# Reading an antibody interface on a CopG-like ribbon-helix-helix protein, one replacement at a time

The target is a CopG-like ribbon-helix-helix domain-containing protein, or possibly one domain of it. Proteins of this fold are typically small DNA-binding regulators.

Target sequence: MAAAKTTTLTFRIEPNIKEALCTAADRDHRSIANMVAVMIREHCARGGIPIQDKQAAKEPEAVKPKPRKR

The binder is an antibody Fv, one heavy and one light variable domain, numbered sequentially along each chain.

Starting design: VH: EVKLLESGPGLVAPSESLSITCTISGFSITKSIVSWIRQPPGKGLEWLGVISASGYKTFNSLFKSRLSITRDNSKSQVFLEMDSLQTDDTAMYYCAKQGQDDEMDYWGQGTSVTVSS VL: EIVMTQSPKFMSTSIGDRVNITCKATQNIYYFITWYQQKPGQSPQALIFLESIRFTGVPARFTGSGSGTDFTLTINNVKSEDLADYFCLQTYQSERTFGSGTKLEIK

Folding the sequences together gives this model.
């Protein structure tokens, strides 16, 4: 599944590591969440850990939207 | 309301330089990622390059030696410059804003550039 | 650099049909693909991002599928307003690349 982003992960990390993550995401022109997703997928690929990529289609709310997900 | 508007010279002679301005409103240029895309007449989209919130840039490797992307944060403007234009650089040029899911969610209307003597 | 090979280049179809447009990447891009629709005389608009998630306001008859290197945009029950060019874009690498495009015409 392409991840519809339906879950959250919250953790505390050292300020300098967070800054490095923000810089890496910025240089790859992506959101923090997507940067983490890429890093995890690449790490799992190197380690032979399969990730299921089944899609879940989801309908947006019928009320006037804002850009988001939704 | 998010808007992007391209402004360019229209007509450019071969071997000259192109400068296009993308004027932005409704979002913060220093918190946004802005891309440049072009479309030759009757053809597909070509991604040219991007400037991130920090000012970091990536360019299409085919055009890298001739492209420059800069910005003026106080005027909310992003600039595309391209050197050594040839007739096959004739295209509609767009700027676009990247959204939270890395999609280009807002596009300008485009500005037409014709390279002709 | 990741090359996105899009097919078909041109498709003529009838209202009510199902249409499949494919993109193949030269390397694994996981789910980092976006599909765009460009109606005549307009700027492109995002349809589907992260492989299968519809952008707000996009009808349910548009669906995305695939993974890794092979991706498909499906238009079910084609309508006259679907006359457009369609493009995929990979966003896995910092250097983004579009597919070559598909022109969809309605008979």
């Amino acid at each position: 599944m392409a991840a519809a982003k339906t879950t959250t992960l919250t953790f505390r990390i050292e300020p300098n590591i967070k800054e490095a993550l923000c810089t890496a995401a910025d240089r790859d022109h992506r959101s923090i969440a997507n940067m983490v997703a890429v890093m995890i997928r690449e790490h799992c690929a190197r380690g032979g850990i399969p990730i299921q990529d089944k899609q879940a289609a989801k309908e947006p709310e019928a009320v006037k939207p804002k850009p988001r997900k939704r | 309301e998010v808007k992007l508007l391209e402004s360019g010279p229209g007509l450019v002679a071969p071997s000259e330089s192109l400068s296009i301005t993308c004027t932005i409103s409704g979002f913060s240029i220093t918190k946004s990622i802005v891309s440049w895309i072009r479309q030759p007449p009757g053809k597909g989209l070509e991604w040219l390059g991007v400037i991130s919130a920090s000012g970091y840039k990536t360019f299409n490797s085919l055009f890298k030696s001739r492209l420059s992307i800069t910005r003026d944060n106080s005027k909310s403007q992003v600039f595309l410059e391209m050197d050594s234009l040839q007739t096959d650089d004739t295209a509609m040029y767009y700027c676009a804003k990247q959204g939270q899911d890395d999609e280009m969610d807002y596009w300008g209307q485009g500005t037409s550039v014709t390279v002709s003597s | 650099e990741i090359v996105m090979t899009q097919s078909p280049k041109f498709m003529s179809t009838s209202i009510g049909d199902r249409v499949n447009i494919t993109c193949k990447a030269t390397q694994n891009i996981y789910y980092f693909i976006t599909w765009y629709q460009q109606k005549p005389g307009q700027s492109p608009q995002a349809l589907i991002f992260l492989e299968s998630i519809r952008f707000t306001g996009v009808p349910a008859r548009f669906t995305g599928s695939g993974s890794g290197t092979d991706f498909t945009l499906t238009i079910n029950n084609v309508k006259s307003e679907d006359l457009a060019d369609y493009f995929c874009l990979q966003t896995y690498q910092s250097e983004r690349t579009f597919g070559s495009g598909t022109k969809l015409e309605i008979k």

The site combines helix surface with nearby loops. In the starting model, the heavy chain gathers around target Asp26, Arg27 and His29, with CDR-H3 reaching Lys5, Arg30, Ser31 and Asn34. The light chain covers target Val38, Arg41 and Glu42, and also touches Asp28 and His29. It is a strongly charged surface with a few greasy patches.

Every structure and outcome here is computed, not measured, and the predictions of binding may be wrong. Each variant is compared with the incumbent, the best design so far.

## Heavy Tyr56Thr, light Tyr31Asp and light Arg96Ile

What happens when three contact residues, one each in CDR-H2, CDR-L1 and CDR-L3, are all replaced by smaller side chains?

Result: predicted affinity decreases sharply, and the starting design remains the incumbent. Heavy Tyr56 rests on target Arg27, light Tyr31 lies against target Arg41, and light Arg96 hydrogen-bonds to the backbone of target Asp28 and His29. The variant has no reliable model, so its new contacts are unknown. One likely factor is that isoleucine's side chain cannot form the hydrogen bonds of Arg96, but the three effects cannot be separated.

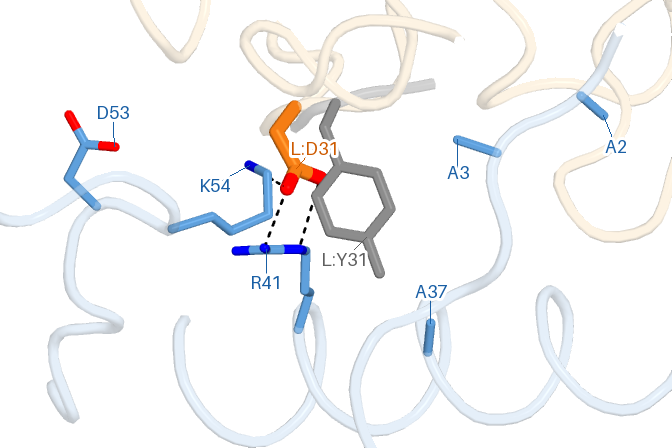
Light Tyr31Asp near target Ala2, Arg41 and Asp53, with the old side chain gray, the new one orange and target residues blue. Here and below, any dashes link polar atoms that lie close in one sampled model; some don't hold up in repeat predictions, and the text doesn't count them.

## Light Tyr92Asp

Can an acid stand in for the CDR-L3 tyrosine that sits between target Val38 and Glu42?

Result: this is a poorer predicted binder, and the incumbent stays. Tyr92 packs on Val38, hydrogen-bonds to Glu42 and makes a backbone hydrogen bond to Arg30. No dependable pose exists for the aspartate, but a negative charge near Glu42 probably meets repulsion, and the aromatic ring is gone.

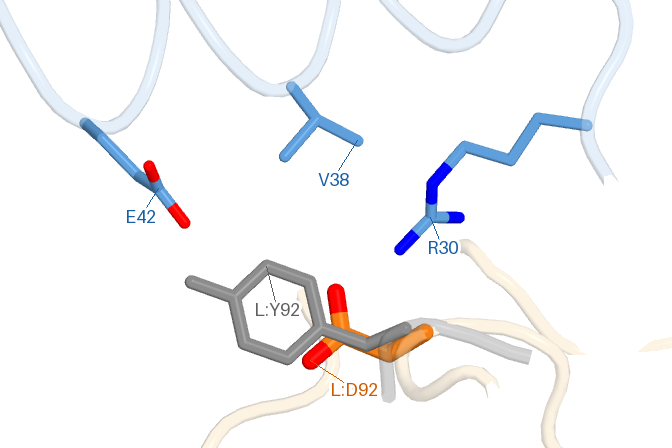
Light Tyr92Asp beside target Arg30, Val38 and Glu42.

## Heavy Ser54Arg

Heavy Ser54, in CDR-H2, hydrogen-bonds to target Asp26. What does a long, positively charged side chain do there?

Result: the modelled interface improves, and this variant becomes the incumbent. Arg54 forms a salt bridge with target Glu19, hydrogen-bonds to Thr23 and packs on Cys22 and Asp26, while its backbone hydrogen-bonds to Asp26. The likely reason is reach combined with a charge opposite to Glu19. Some neighboring bonds disappear, including one from heavy Ser52 to His29.

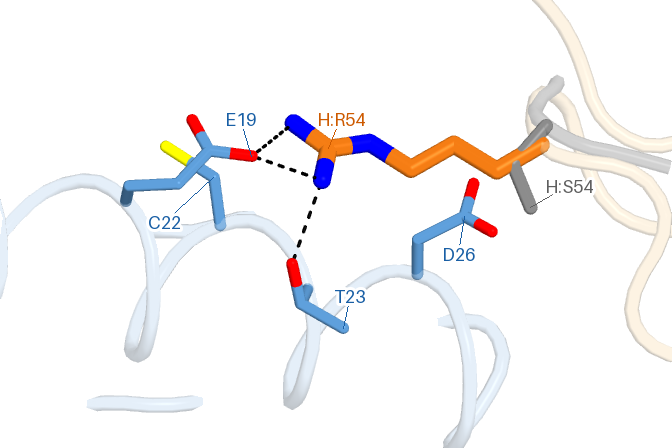
Heavy Ser54Arg with target Glu19, Cys22, Thr23 and Asp26.

## Heavy Ser52Phe, heavy Asp101Asn and heavy Asp102Gly

How does the heavy chain fare with a bulky ring in CDR-H2 and two acids removed from CDR-H3?

Result: predicted affinity falls by a large margin, so the incumbent is unchanged. Ser52 packs on and hydrogen-bonds to target Asp26, Asp101 forms a salt bridge with Lys5, and Asp102 contacts Arg30, Ser31 and Asn34. The variant's own pose is not trustworthy. Neutral asparagine cannot keep the salt bridge to Lys5, which may contribute, though no single replacement can be blamed.

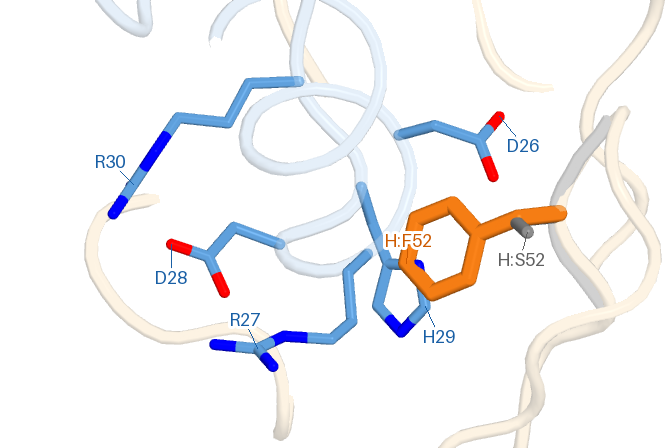
Heavy Ser52Phe, laid onto the earlier design's pose, near target Asp26, His29 and Arg30.

## Light Phe32Tyr

Does adding a hydroxyl to this CDR-L1 ring, which packs on target Asn34 and Val38, alter the outcome?

Result: the prediction is essentially level, and the incumbent is kept. Tyr32 still packs on Val38 but no longer on Asn34. Keeping an aromatic ring against Val38 probably preserves most of what matters.

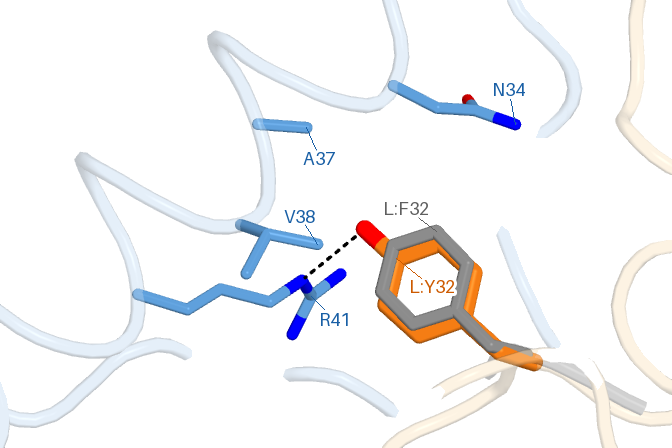
Light Phe32Tyr around target Asn34, Val38 and Arg41.

## Heavy Ser52Arg

Arginine at position 54 faces acidic residues. What if its CDR-H2 neighbor Ser52, which touches target Asp26, becomes arginine too?

Result: a far poorer predicted binder, and the incumbent holds. Ser52 hydrogen-bonds to and packs on Asp26. Opposite charge alone would seem to favor arginine, so the problem may be size: a small side chain is being replaced by a much larger one. Without a confident model, that remains a guess.

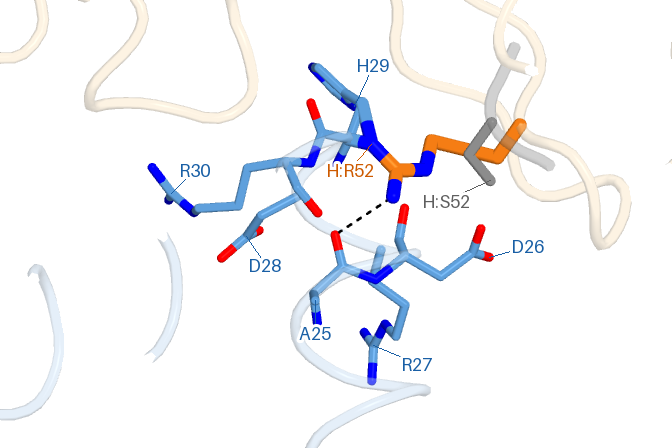
Heavy Ser52Arg with target Asp26, Arg27, His29 and Arg30.

## Light Tyr31Phe

Is the hydroxyl of light Tyr31, a CDR-L1 residue lying on target Ala2 and Arg41, needed?

Result: predicted affinity barely moves, and the incumbent stays. Phe31 keeps both contacts and adds packing on target Met1 and Asp53. The hydroxyl makes no listed hydrogen bond, which fits its being dispensable.

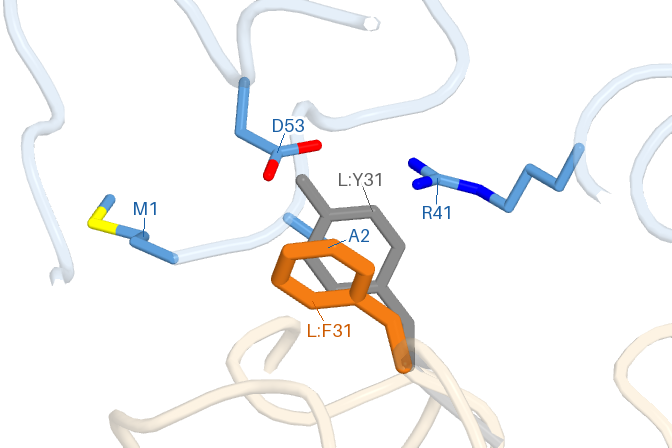
Light Tyr31Phe beside target Met1, Ala2, Arg41 and Asp53, with the old binder laid onto the new pose.

## Heavy Arg54Ile, light Tyr30Phe and light Tyr31His

What is the net effect of removing the CDR-H2 arginine's charge while changing two neighboring CDR-L1 rings?

Result: the variant is on par with the incumbent, which is retained. Ile54 keeps contact with target Asp26 but loses the salt bridge to Glu19 and the contacts with Cys22 and Thr23. On the light chain, Phe30 extends its packing from Arg41 to Glu42 and Ala45, and His31 hydrogen-bonds to Arg41. The pose also shifts. Light-chain gains may offset the lost charge pairing, but the bundle cannot prove it.

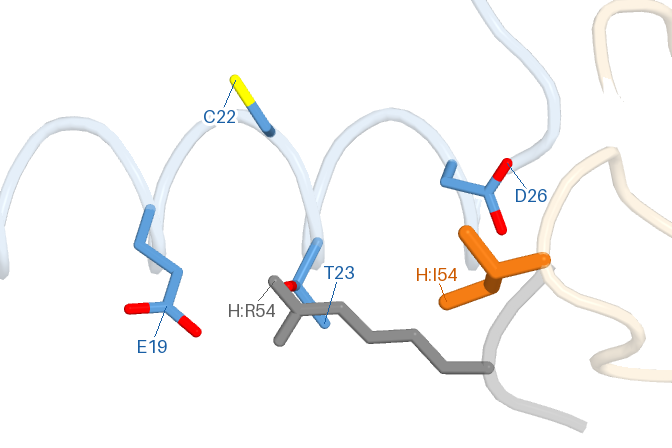
Heavy Arg54Ile near target Glu19, Cys22, Thr23 and Asp26.

## Heavy Tyr56Ser, light Tyr30Asp and light Arg96Lys

Can smaller or differently shaped polar side chains serve at these three contact positions?

Result: the modelled interface deteriorates, leaving the incumbent in place. Tyr56 packs on target Thr23 and Arg27, Tyr30 on Arg41, and Arg96 hydrogen-bonds to the backbone of His29. The new pose is unreliable. Losing two aromatic surfaces is a plausible cause, but the three contributions stay entangled.

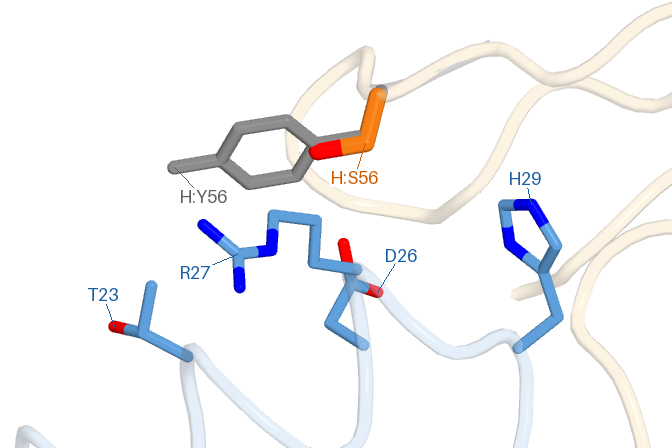
Heavy Tyr56Ser, laid onto the earlier design's pose, with target Thr23, Asp26, Arg27 and His29.

## Heavy Thr58Tyr, heavy Asp102Leu and light Thr91Tyr

Do larger side chains in CDR-H2, CDR-H3 and CDR-L3 serve this site?

Result: predicted affinity decreases, and the incumbent remains. Tyr58 still packs on target His29 but loses a hydrogen bond to it. Leu102 has no steady contact, whereas Asp102 engaged Arg30, Ser31 and Asn34. Tyr91 gains a backbone hydrogen bond to Arg30. Swapping a charged side chain for a greasy one at 102 may hurt, though the other two changes cloud the reading.

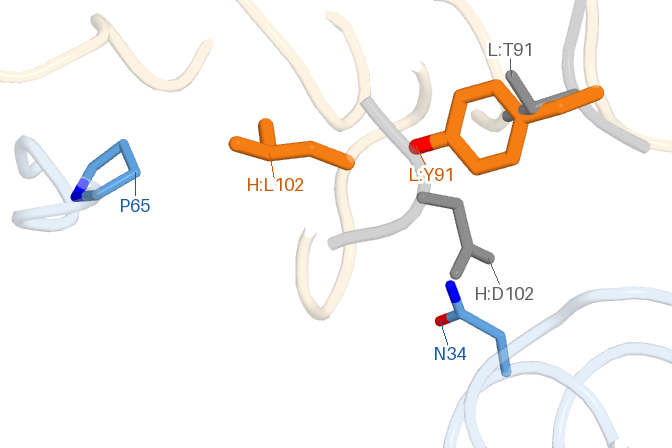
Heavy Asp102Leu and light Thr91Tyr near target Asn34 and Pro65, with the old binder laid onto the new pose.

## Light Phe32Asn

If tyrosine can occupy light position 32, can a small polar residue do so against target Asn34 and Val38?

Result: this is a poorer predicted binder, and the incumbent stays. The asparagine's pose is uncertain, but it has no ring to cover greasy Val38, which probably explains the contrast with tyrosine.

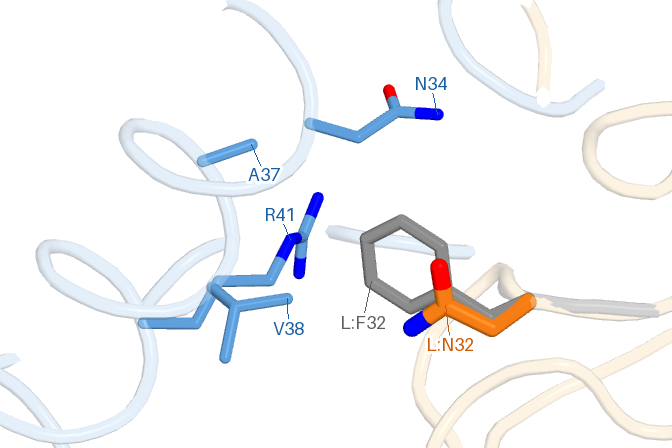
Light Phe32Asn, laid onto the earlier design's pose, around target Asn34, Val38 and Arg41.

## Light Ser94Thr

Does one extra methyl group matter at light Ser94, the CDR-L3 residue that packs on target Asp28?

Result: there is no meaningful predicted change, so the incumbent is kept. Thr94 still packs on Asp28, and light Thr91 gains a backbone hydrogen bond to Arg30. The two side chains are alike in size and polarity, which suits the even outcome.

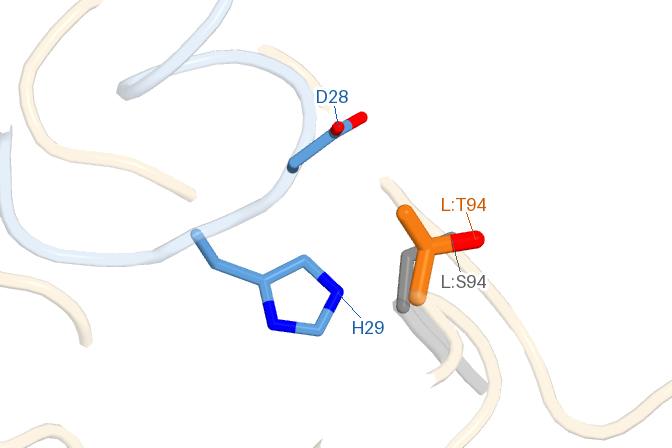
Light Ser94Thr with target Asp28 and His29.

## Heavy Thr58Lys

Heavy Thr58, in CDR-H2, packs on and hydrogen-bonds to target His29. What follows when it becomes lysine?

Result: predicted affinity increases, and this variant becomes the incumbent. Lys58 itself has only a marginal contact with His29. Nearby, heavy Tyr56 gains packing on Asp26 and a backbone hydrogen bond to His29, and light Ser94 hydrogen-bonds to His29. These gains may help, but the contacts do not clearly explain why lysine is favored.

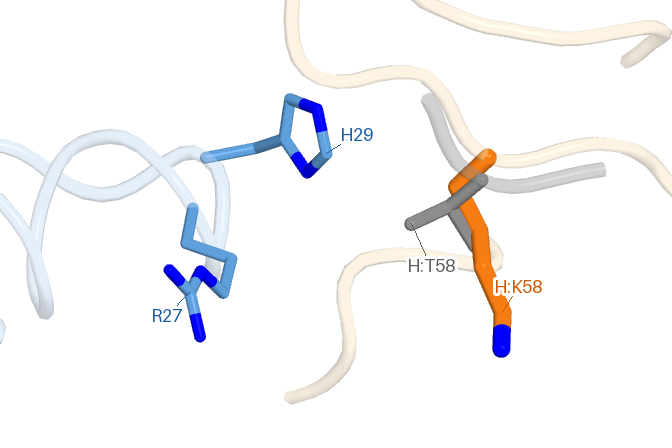
Heavy Thr58Lys beside target Arg27 and His29.

## Heavy Asp102Gly, light Tyr30Phe and light Tyr31Asn

What happens when a CDR-H3 acid loses its side chain while two CDR-L1 tyrosines become phenylalanine and asparagine?

Result: the modelled interface improves again, and this variant is the new incumbent. Gly102 gives up nearly all of Asp102's contacts with target Arg30, Ser31 and Asn34. Phe30 packs on Arg41, Glu42 and Ala45, while Asn31 hydrogen-bonds to Arg41 and packs on it. The pose shifts, and light Tyr92 adds packing on Glu42. The richer light-chain contacts probably outweigh the CDR-H3 loss, but the benefit cannot be assigned to one replacement.

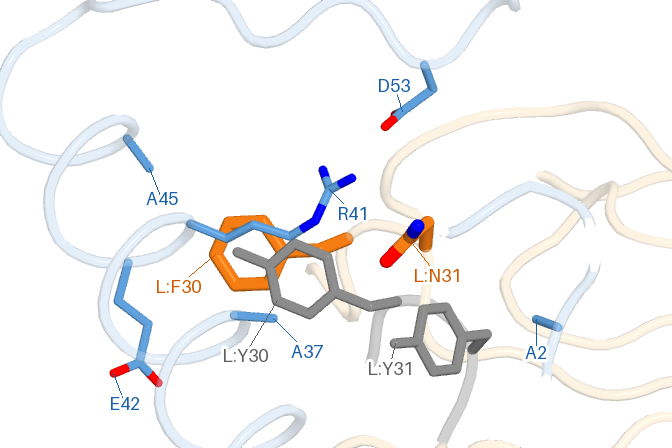
Light Tyr30Phe and Tyr31Asn near target Ala2, Arg41, Glu42 and Ala45.

## Heavy Gly55Ile

Can a greasy side chain at heavy Gly55, on the edge of CDR-H2 near target Asp26, find something to hold?

Result: the variant matches the incumbent, which stays. Both residues make only a fleeting contact with Asp26, so the added bulk apparently finds no useful partner.

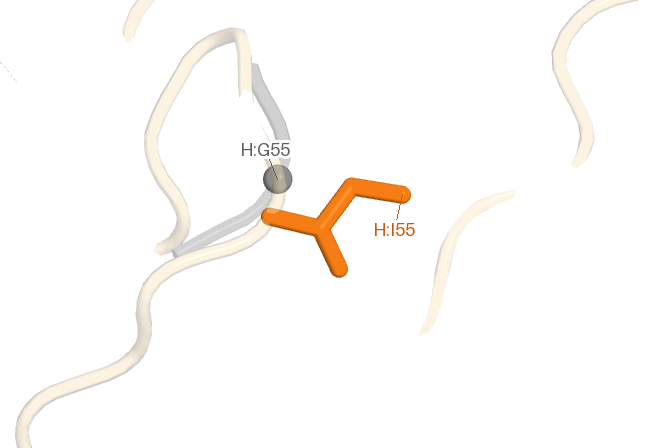
Heavy Gly55Ile, with no target residue close enough to be drawn.

## Light Ser52Arg

Light Ser52, in CDR-L2, has no steady target contact. Can arginine there recruit acidic target Asp53?

Result: the two are predicted to bind about equally well, and the incumbent is retained. Arg52 only grazes Asp53. The close approach of light Glu51 to Asp53, two like charges, disappears, yet the prediction does not improve. Opposite charge seems to bring little without firm contact.

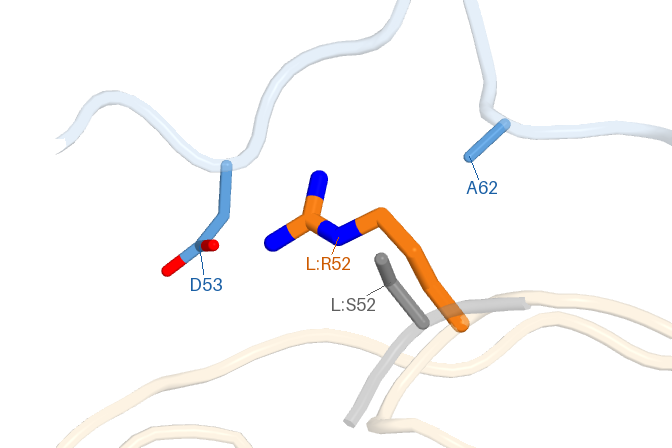
Light Ser52Arg with target Asp53 and Ala62.

## The final design

The best design overall is the incumbent carrying heavy Ser54Arg, Thr58Lys and Asp102Gly with light Tyr30Phe and Tyr31Asn. It is a far better predicted binder than the starting design, and its modelled interface is confident.

Final design: VH: EVKLLESGPGLVAPSESLSITCTISGFSITKSIVSWIRQPPGKGLEWLGVISARGYKKFNSLFKSRLSITRDNSKSQVFLEMDSLQTDDTAMYYCAKQGQDGEMDYWGQGTSVTVSS VL: EIVMTQSPKFMSTSIGDRVNITCKATQNIFNFITWYQQKPGQSPQALIFLESIRFTGVPARFTGSGSGTDFTLTINNVKSEDLADYFCLQTYQSERTFGSGTKLEIK

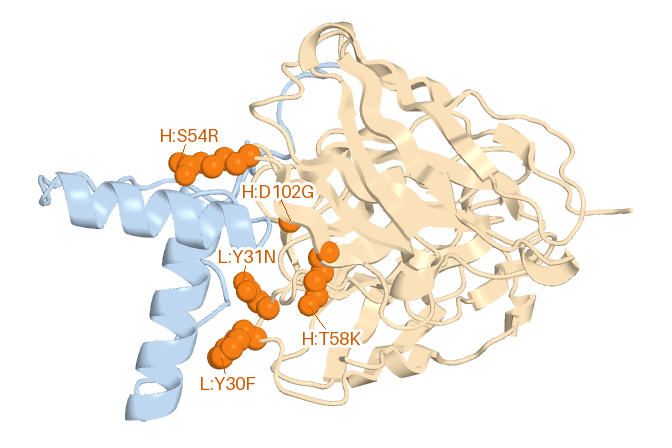
The whole final complex, target pale blue and binder pale orange, with side chains that differ from the start shown as orange spheres.

## What this target wants from a binder

On the heavy chain, the predictions favor a long, positive side chain at 54, where arginine reaches target Glu19 and Asp26. Position 52 appears to need something small: arginine alone is strongly disfavored, and phenylalanine fails within a bundle. Tyrosine at 56 looks worth keeping, though its losses were never isolated. Lysine is favored at 58 for reasons the contacts leave open. Asp101 pairs with target Lys5 and is a sensible residue to preserve, while 102 is unsettled, since glycine appears in both a losing and a winning bundle.

On the light chain, position 32 wants an aromatic ring against target Val38, and tyrosine at 92 suits Val38 and Glu42 where aspartate does not. Phenylalanine at 30 and asparagine at 31 belong to the best design, but their separate value is unproven. Arg96 seems best left alone, again with only bundled evidence.

The predictions advise against placing acid beside target Glu42, crowding heavy position 52, or expecting gains from edge positions such as heavy 55 and light 52, where new side chains find little to hold.